Scientist: A phenylalanine sits among the helices of this site on a Crp/Fnr family transcriptional regulator from Bacillales, and our 64-residue minibinder is modelled against it.

The target sequence is MKKETVLSYLKQYSLSTMFPERVQQAMQLETYTGGSLLFSQGEKSDTLYLLVEGKLKVSRLSPEGKRLILAFKSPFDFVGDIEYIRKSTLINTVEAVSTTTVIRIPYEALENNMTNNTKWLQFLLETITHKFELKSHAMNFSLLYAVDVRVASYLLAMTPDDTALDSTLLVDMADLIGTSYRHLNRVLKKFEEQGWILKKRGKITIINRDSMLKQFGNNIYE

The starting binder is MPKDTLLTYKEFLEILIAEAKVMPKPFRPFSFFLSMKLFRKNYSLKEKITYGQYEEIVDKVFNF

Folding the sequences together gives this model.
């Protein structure tokens, strides 16, 4: 059986021309079983990992000792990129969720060969600024969209053909909207009083979609 | 699931909801709604999409 190689993964992700051969020769393909630690928070690292198969879990231990899951990562992604750039200790713990394959890239190989490579530097900048943008938007999501806007957006998305939505799933709905069950019910009652929805026999139906679209035209999906 | 598997809109929503619920609670609304925004930008609600197309959407949202 032919094993995958570093080069085959780099070609798969359109990175084979990014790295000169001497950097590629320093790369090592590594496979981790689920539960294996790739990075431990607070330790020094000399390695950038490129995730090419499997899944990673990113977590942090709070000063109070509570483990907070911050992200799950899927191929293609880097870990250790921020610490490489900032020359810092590891910000987070990184653990394999399942059998996971990474390319290990030594910082020394990057320092010796890539520091003046504008294509590589632009790629890093775009990667990190994209991660920042996503985290910033995710953290501020509830400040950007009021609960009634989020409820309307959910109902419009889940019933595009005017089919009824099963109201027995309101706990899941509140969770995905990011509000309490009680607050969700208050908004739904308000919508019913406005004549926009009908709640009947455990189902929710939009009965005046045009009015909802007019009121919430700047919904999350525009 | 094979990447060429066709998903109806309802099947897309079911898989998306299950995956969004794995995220930490503060990020679940973002994960769900941004994925829906990307779907509606790229695909018709009446058309089936492939599982590979689903993966392209969620990899952009769940990889942060």
């Amino acid at each position: 059986m032919k094993k995958e190689t570093v080069l085959s993964y780099l070609k798969q992700y359109s990175l084979s021309t990014m790295f000169p051969e001497r950097v590629q020769q320093a790369m090592q393909l590594e496979t981790y079983t689920g539960g294996s630690l790739l990075f431990s928070q607070g330790e020094k690292s000399d390695t950038l990992y490129l995730l090419v198969e499997g899944k990673l879990k990113v977590s942090r231990l709070s000063p109070e000792g509570k483990r907070l899951i911050l992200a799950f990562k899927s191929p293609f992604d880097f870990v250790g990129d921020i610490e490489y750039i900032r020359k810092s200790t590891l910000i987070n713990t990184v653990e394999a969720v399942s059998t996971t394959t990474v390319i290990r890239i030594p910082y020394e190989a990057l320092e010796n060969n890539m520091t003046n490579n504008t294509k590589w530097l632009q790629f890093l900048l775009e990667t990190i600024t994209h991660k920042f943008e996503l985290k910033s938007h995710a953290m501020n999501f509830s400040l950007l969209y009021a609960v009634d806007v989020r409820v309307a957006s959910y109902l419009l998305a889940m019933t595009p053909d005017d089919t009824a939505l099963d109201s027995t799933l309101l706990v899941d709905m509140a969770d995905l909207i990011g509000t309490s069950y009680r607050h969700l019910n208050r908004v739904l009652k308000k919508f019913e009083e406005q004549g926009w929805i009908l709640k009947k026999r455990g189902k929710i139906t939009i009965i005046n979609r045009d009015s909802m679209l007019k009121q919430f035209g700047n919904n999350i999906y525009e | 699931m094979p990447k060429d598997t066709l998903l109806t809109y309802k099947e897309f929503l079911e898989i998306l909801i299950a995956e969004a619920k794995v995220m930490p609670k503060p990020f679940r609304p973002f994960s769900f709604f941004l994925s829906m925004k990307l779907f509606r930008k790229n695909y018709s609600l009446k058309e089936k999409i492939t599982y590979g197309q689903y993966e392209e959407i969620v990899d952009k949202v769940f990889n942060f």

Colleague: That is the target's F141. Every residue we number above 64 belongs to the target, and the rest to the binder. The structures, and all verdicts on whether a mutation helps, harms or preserves binding, are computed rather than measured. Each mutant is compared with the parent sequence, the best design so far.

Scientist: What does Y9V+I17Q do, in the binder's first helix?

Colleague: The predicted effect is strongly negative. In the parent, Y9 hydrogen-bonds to the backbone of A157 and rests against P160, while I17 touches M158 and L176. Valine lacks the hydroxyl, and glutamine is polar, so it probably suits that greasy patch poorly. The mutant cannot be placed reliably, and neither mutation can be blamed alone.

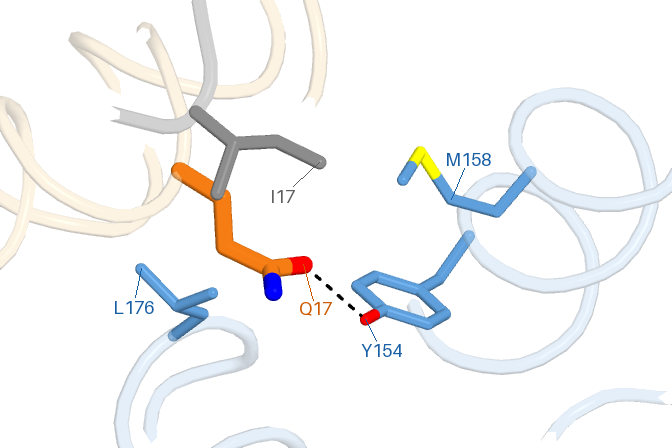
I17Q beside target Y154, M158 and L176, with the old side chain gray, the new one orange and target residues blue. In every panel, a dashed line is a polar contact in that particular model; the text counts only contacts that most of the models share.

Scientist: And Y9I+M23I, which reaches into the following loop?

Colleague: It is expected to be a much weaker binder, with an uncertain position on the target. M23 only grazes F72, so the loss of Y9's ring and hydrogen bond seems the likelier cause, though no mutant changes Y9 alone.

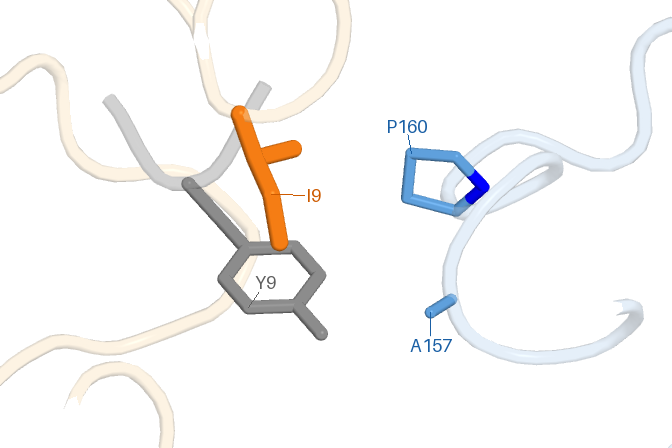
Y9I beside target A157 and P160.

Scientist: What about R28Y, in the second helix?

Colleague: That is predicted to weaken binding. R28 forms a salt bridge with D175, which neutral tyrosine cannot do. No dependable model of the new contacts emerges, but the missing positive charge is a plausible reason.

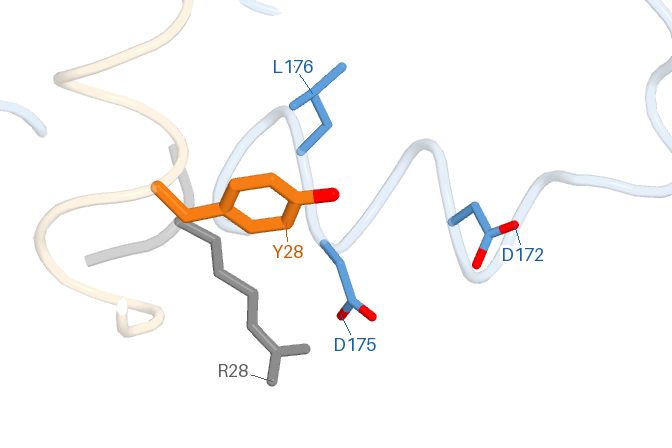
R28Y with target D172, D175 and L176.

Scientist: How does F32V fare, one turn along?

Colleague: Its predicted effect is negative. F32 lies against the aromatic Y154. Valine is still hydrophobic but may be too short to reach, although the mutant's placement is too doubtful to confirm that.

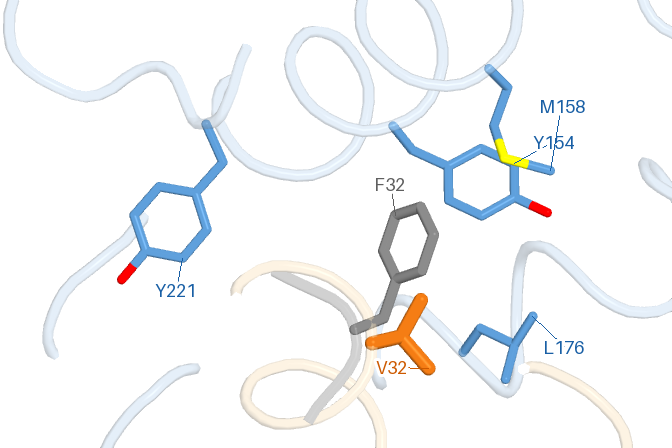
F32V among target Y154, M158, L176 and Y221.

Scientist: And F30L, on the same helix?

Colleague: The modelled interface improves, and this becomes the parent sequence. Leucine keeps the contacts with H137, A138 and F141 but gives up L134. Nearby, P29 trades L176 for G178, and F33 trades Y154 and I177 for Y145 and V149. The smaller side chain may let the helix settle differently around F141.

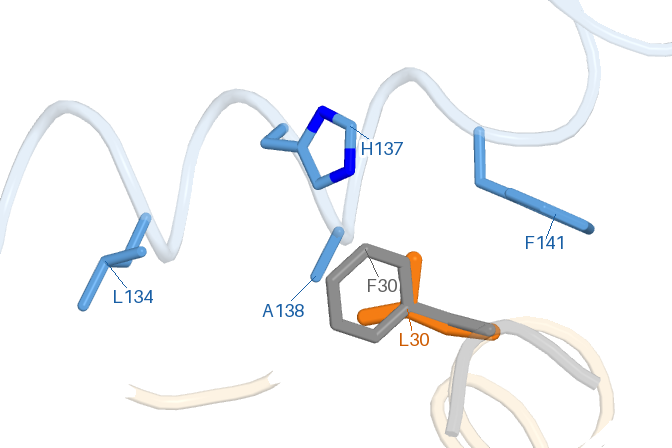
F30L facing target L134, H137, A138 and F141.

Scientist: What happens with K21R+R40L, in the first and second helices?

Colleague: Binding is predicted to weaken sharply, and no reliable complex results. K21 pairs with D172, a salt bridge that arginine could in principle keep. R40 hydrogen-bonds to the side chain and backbone of S153 and lies along I220 and Y221. Leucine cannot make those bonds, so I suspect R40L more.

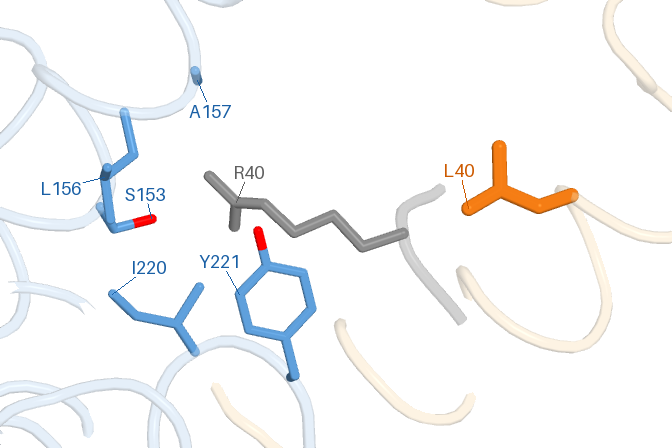
R40L, overlaid on the parent's pose, with target S153, L156, A157, I220 and Y221.

Scientist: What of P29I+F33L, both in the second helix?

Colleague: The predicted effect is strongly negative, leaving the binding geometry unresolved. P29 touches F141, I177 and G178, while F33 meets F141, Y145, V149, R150 and S153. Both replacements are hydrophobic, which suggests that shape matters here as well as greasiness.

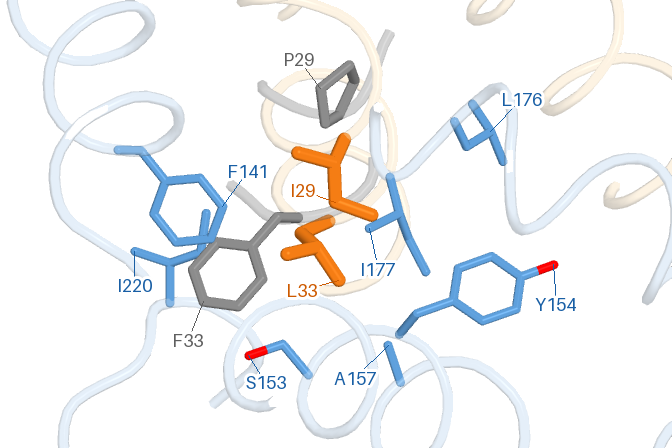
P29I+F33L with target F141, S153, Y154, A157, L176, I177 and I220.

Scientist: And E19Q+P29S?

Colleague: The modelled interface deteriorates greatly. Position 19, in the first helix, makes no lasting target contact either way. S29 keeps F141 and I177 and adds hydrogen bonds to the backbones of L176 and I177, but loses G178. Meanwhile F33 leaves Y145 and V149, and L34 leaves F141. The new bonds apparently fail to repay the lost packing.

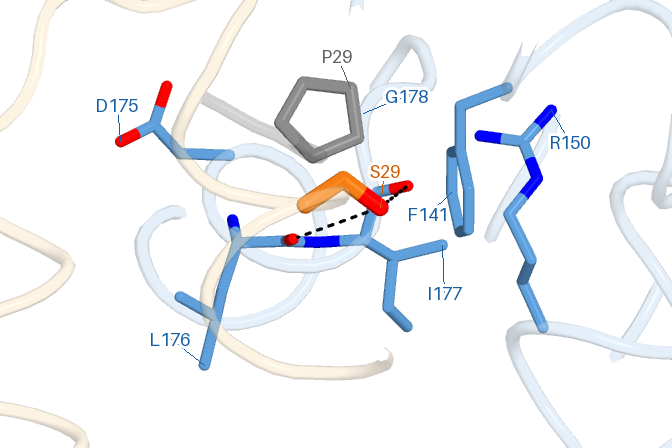
P29S with target F141, R150, D175, L176, I177 and G178.

Scientist: How about P26E+L30Y, near the start of the second helix?

Colleague: This is expected to be a stronger binder, and both mutations enter the parent sequence. P26 has no persistent partner, whereas E26 brushes A138. Y30 retains leucine's contacts and also reaches L134. Elsewhere, F62 gains L134 and F64 gains H130. Broader coverage of that target helix may explain the gain, but the credit cannot be divided.

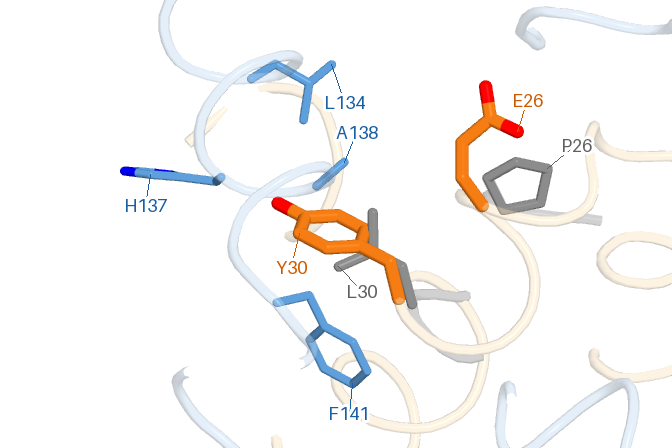
P26E+L30Y near target L134, H137, A138 and F141.

Scientist: What does F27H+F64W do, in the second helix and the tail?

Colleague: It is predicted to weaken binding severely. F27 rests on A138. F64 lies against H130, E133, L134 and H137, and its backbone hydrogen-bonds to H130. Histidine may be too polar or tryptophan too bulky, but the mutant has no trustworthy structure to tell us.

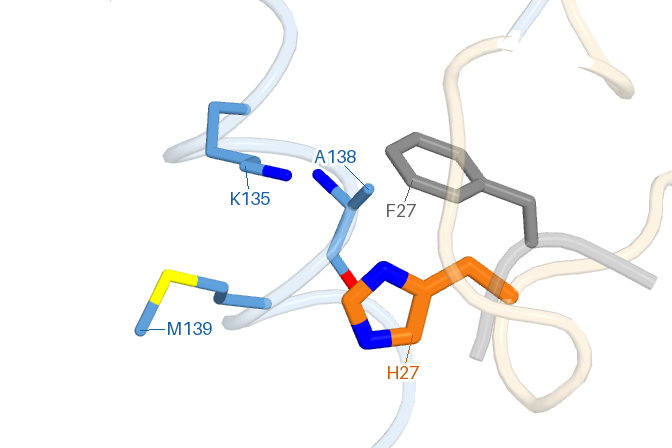
F27H, overlaid on the parent's pose, with target K135, A138 and M139.

Scientist: And P29A by itself?

Colleague: The modelled interface deteriorates. Alanine still touches F141 and I177 but, like serine, misses G178. This isolates position 29, suggesting that proline's compact, rigid ring fits the spot and perhaps steadies the start of the helix.

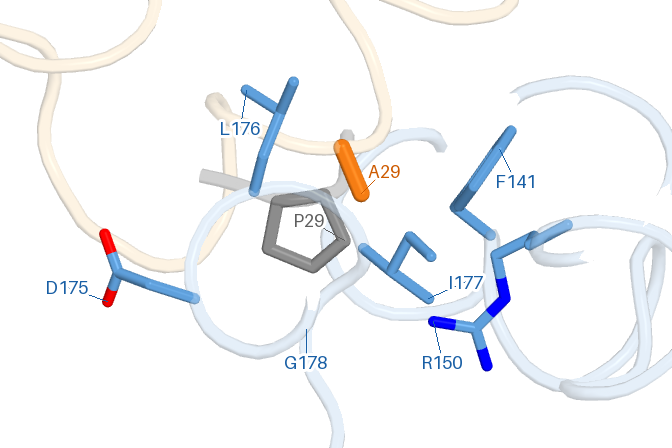
P29A with target F141, R150, D175, L176, I177 and G178.

Scientist: What about N63L, in the tail?

Colleague: A much weaker binder is expected. N63 only skims D77 and H130, while leucine settles against L134. F27 and F64 gain contacts too, but Y30 loses L134, L34 loses F141 and M36 loses A157. The new hydrophobic contact seems to come at the expense of the second helix's fit.

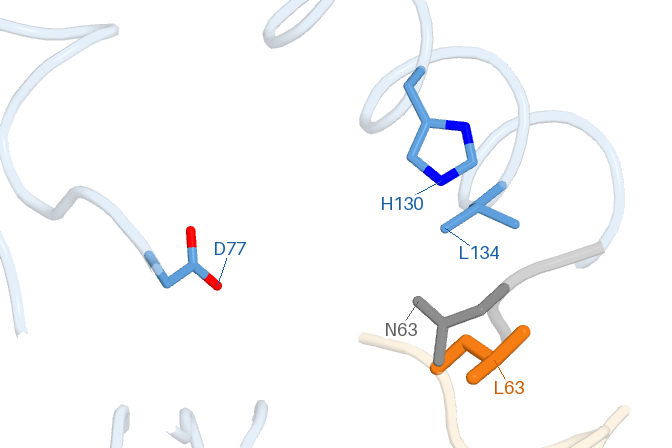
N63L near target D77, H130 and L134.

Scientist: How does R28K+Y30L compare?

Colleague: The predicted effect is positive, making this the parent sequence, with E26 retained. Lysine preserves the salt bridge to D175, and L30 keeps H137, A138 and F141 while releasing L134. E26 now forms a salt bridge with K135, L13 reaches A157, and the backbone of V61 hydrogen-bonds to H137, though F64 no longer packs against H130. Those added polar links may help. Both swaps between leucine and tyrosine come with another mutation, so neither residue is shown to be superior.

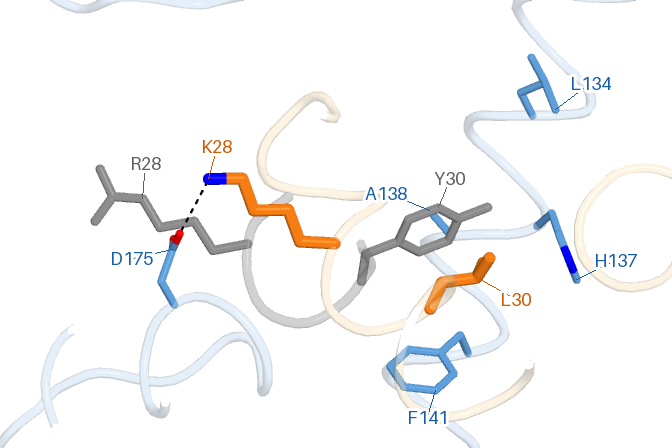
R28K+Y30L with target L134, H137, A138, F141 and D175.

Scientist: And P24E+K28G, in the loop and the helix after it?

Colleague: The modelled interface deteriorates markedly. P24 only just reaches L70, and neither new residue holds a target contact. The D175 salt bridge disappears, along with E26's bridge, V61's hydrogen bond and K21's packing against D172. Losing the lysine probably matters, and glycine may also loosen the helix.

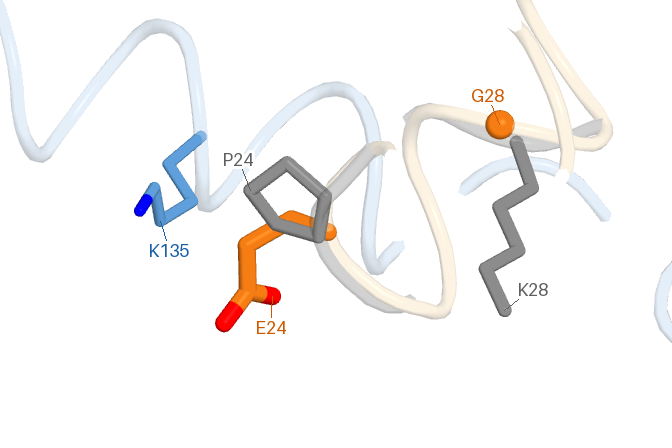
P24E+K28G with target K135, the parent binder overlaid on the mutant's pose.

Scientist: What does K37M do, further along the second helix?

Colleague: It is predicted to weaken binding greatly. K37 hydrogen-bonds to the backbones of N219 and E222 and lies against E222. Methionine is similar in length but cannot donate those bonds, and touches Y145 instead. L34 gains H137, but L13 loses A157, L30 loses F141 and F33 loses V149. The lysine's amino group appears to anchor the helix to the target's C-terminal end.

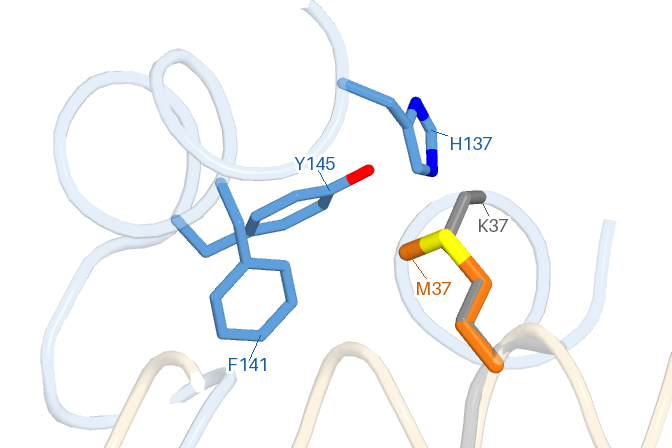
K37M with target H137, F141 and Y145, the parent binder overlaid on the mutant's pose.

Scientist: Which design comes out best overall?

Colleague: The one carrying P26E+R28K+F30L relative to the start. It is expected to be a much stronger binder than the starting design, and its interface is modelled with confidence.

Its sequence is MPKDTLLTYKEFLEILIAEAKVMPKEFKPLSFFLSMKLFRKNYSLKEKITYGQYEEIVDKVFNF

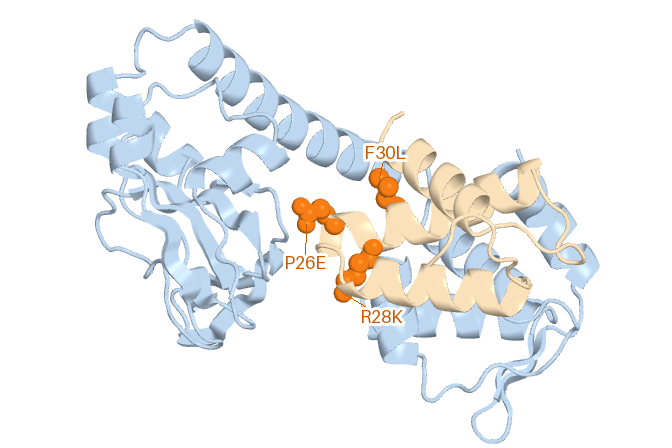
The whole final complex, target pale blue and binder pale orange, with the side chains changed by P26E+R28K+F30L as orange spheres.

Scientist: So what does this target want from a binder?

Colleague: The predictions favor a helix with closely fitting hydrophobic side chains around F141: proline at 29, leucine rather than phenylalanine at 30, and probably phenylalanine at 33, with an aromatic F32 against Y154. Around that core they favor charged partners: K28 for D175, K37 for the backbones of N219 and E222, and, less certainly, E26 for K135, K21 for D172 and R40 for S153. Y9, I17, F27 and F64 look worth keeping, though that evidence comes from paired mutations. The predictions argue against replacing the proline at 29, shrinking F32, removing the positive charge at 28 or 37, or putting leucine at 63, where a new contact coincides with lost packing in the core.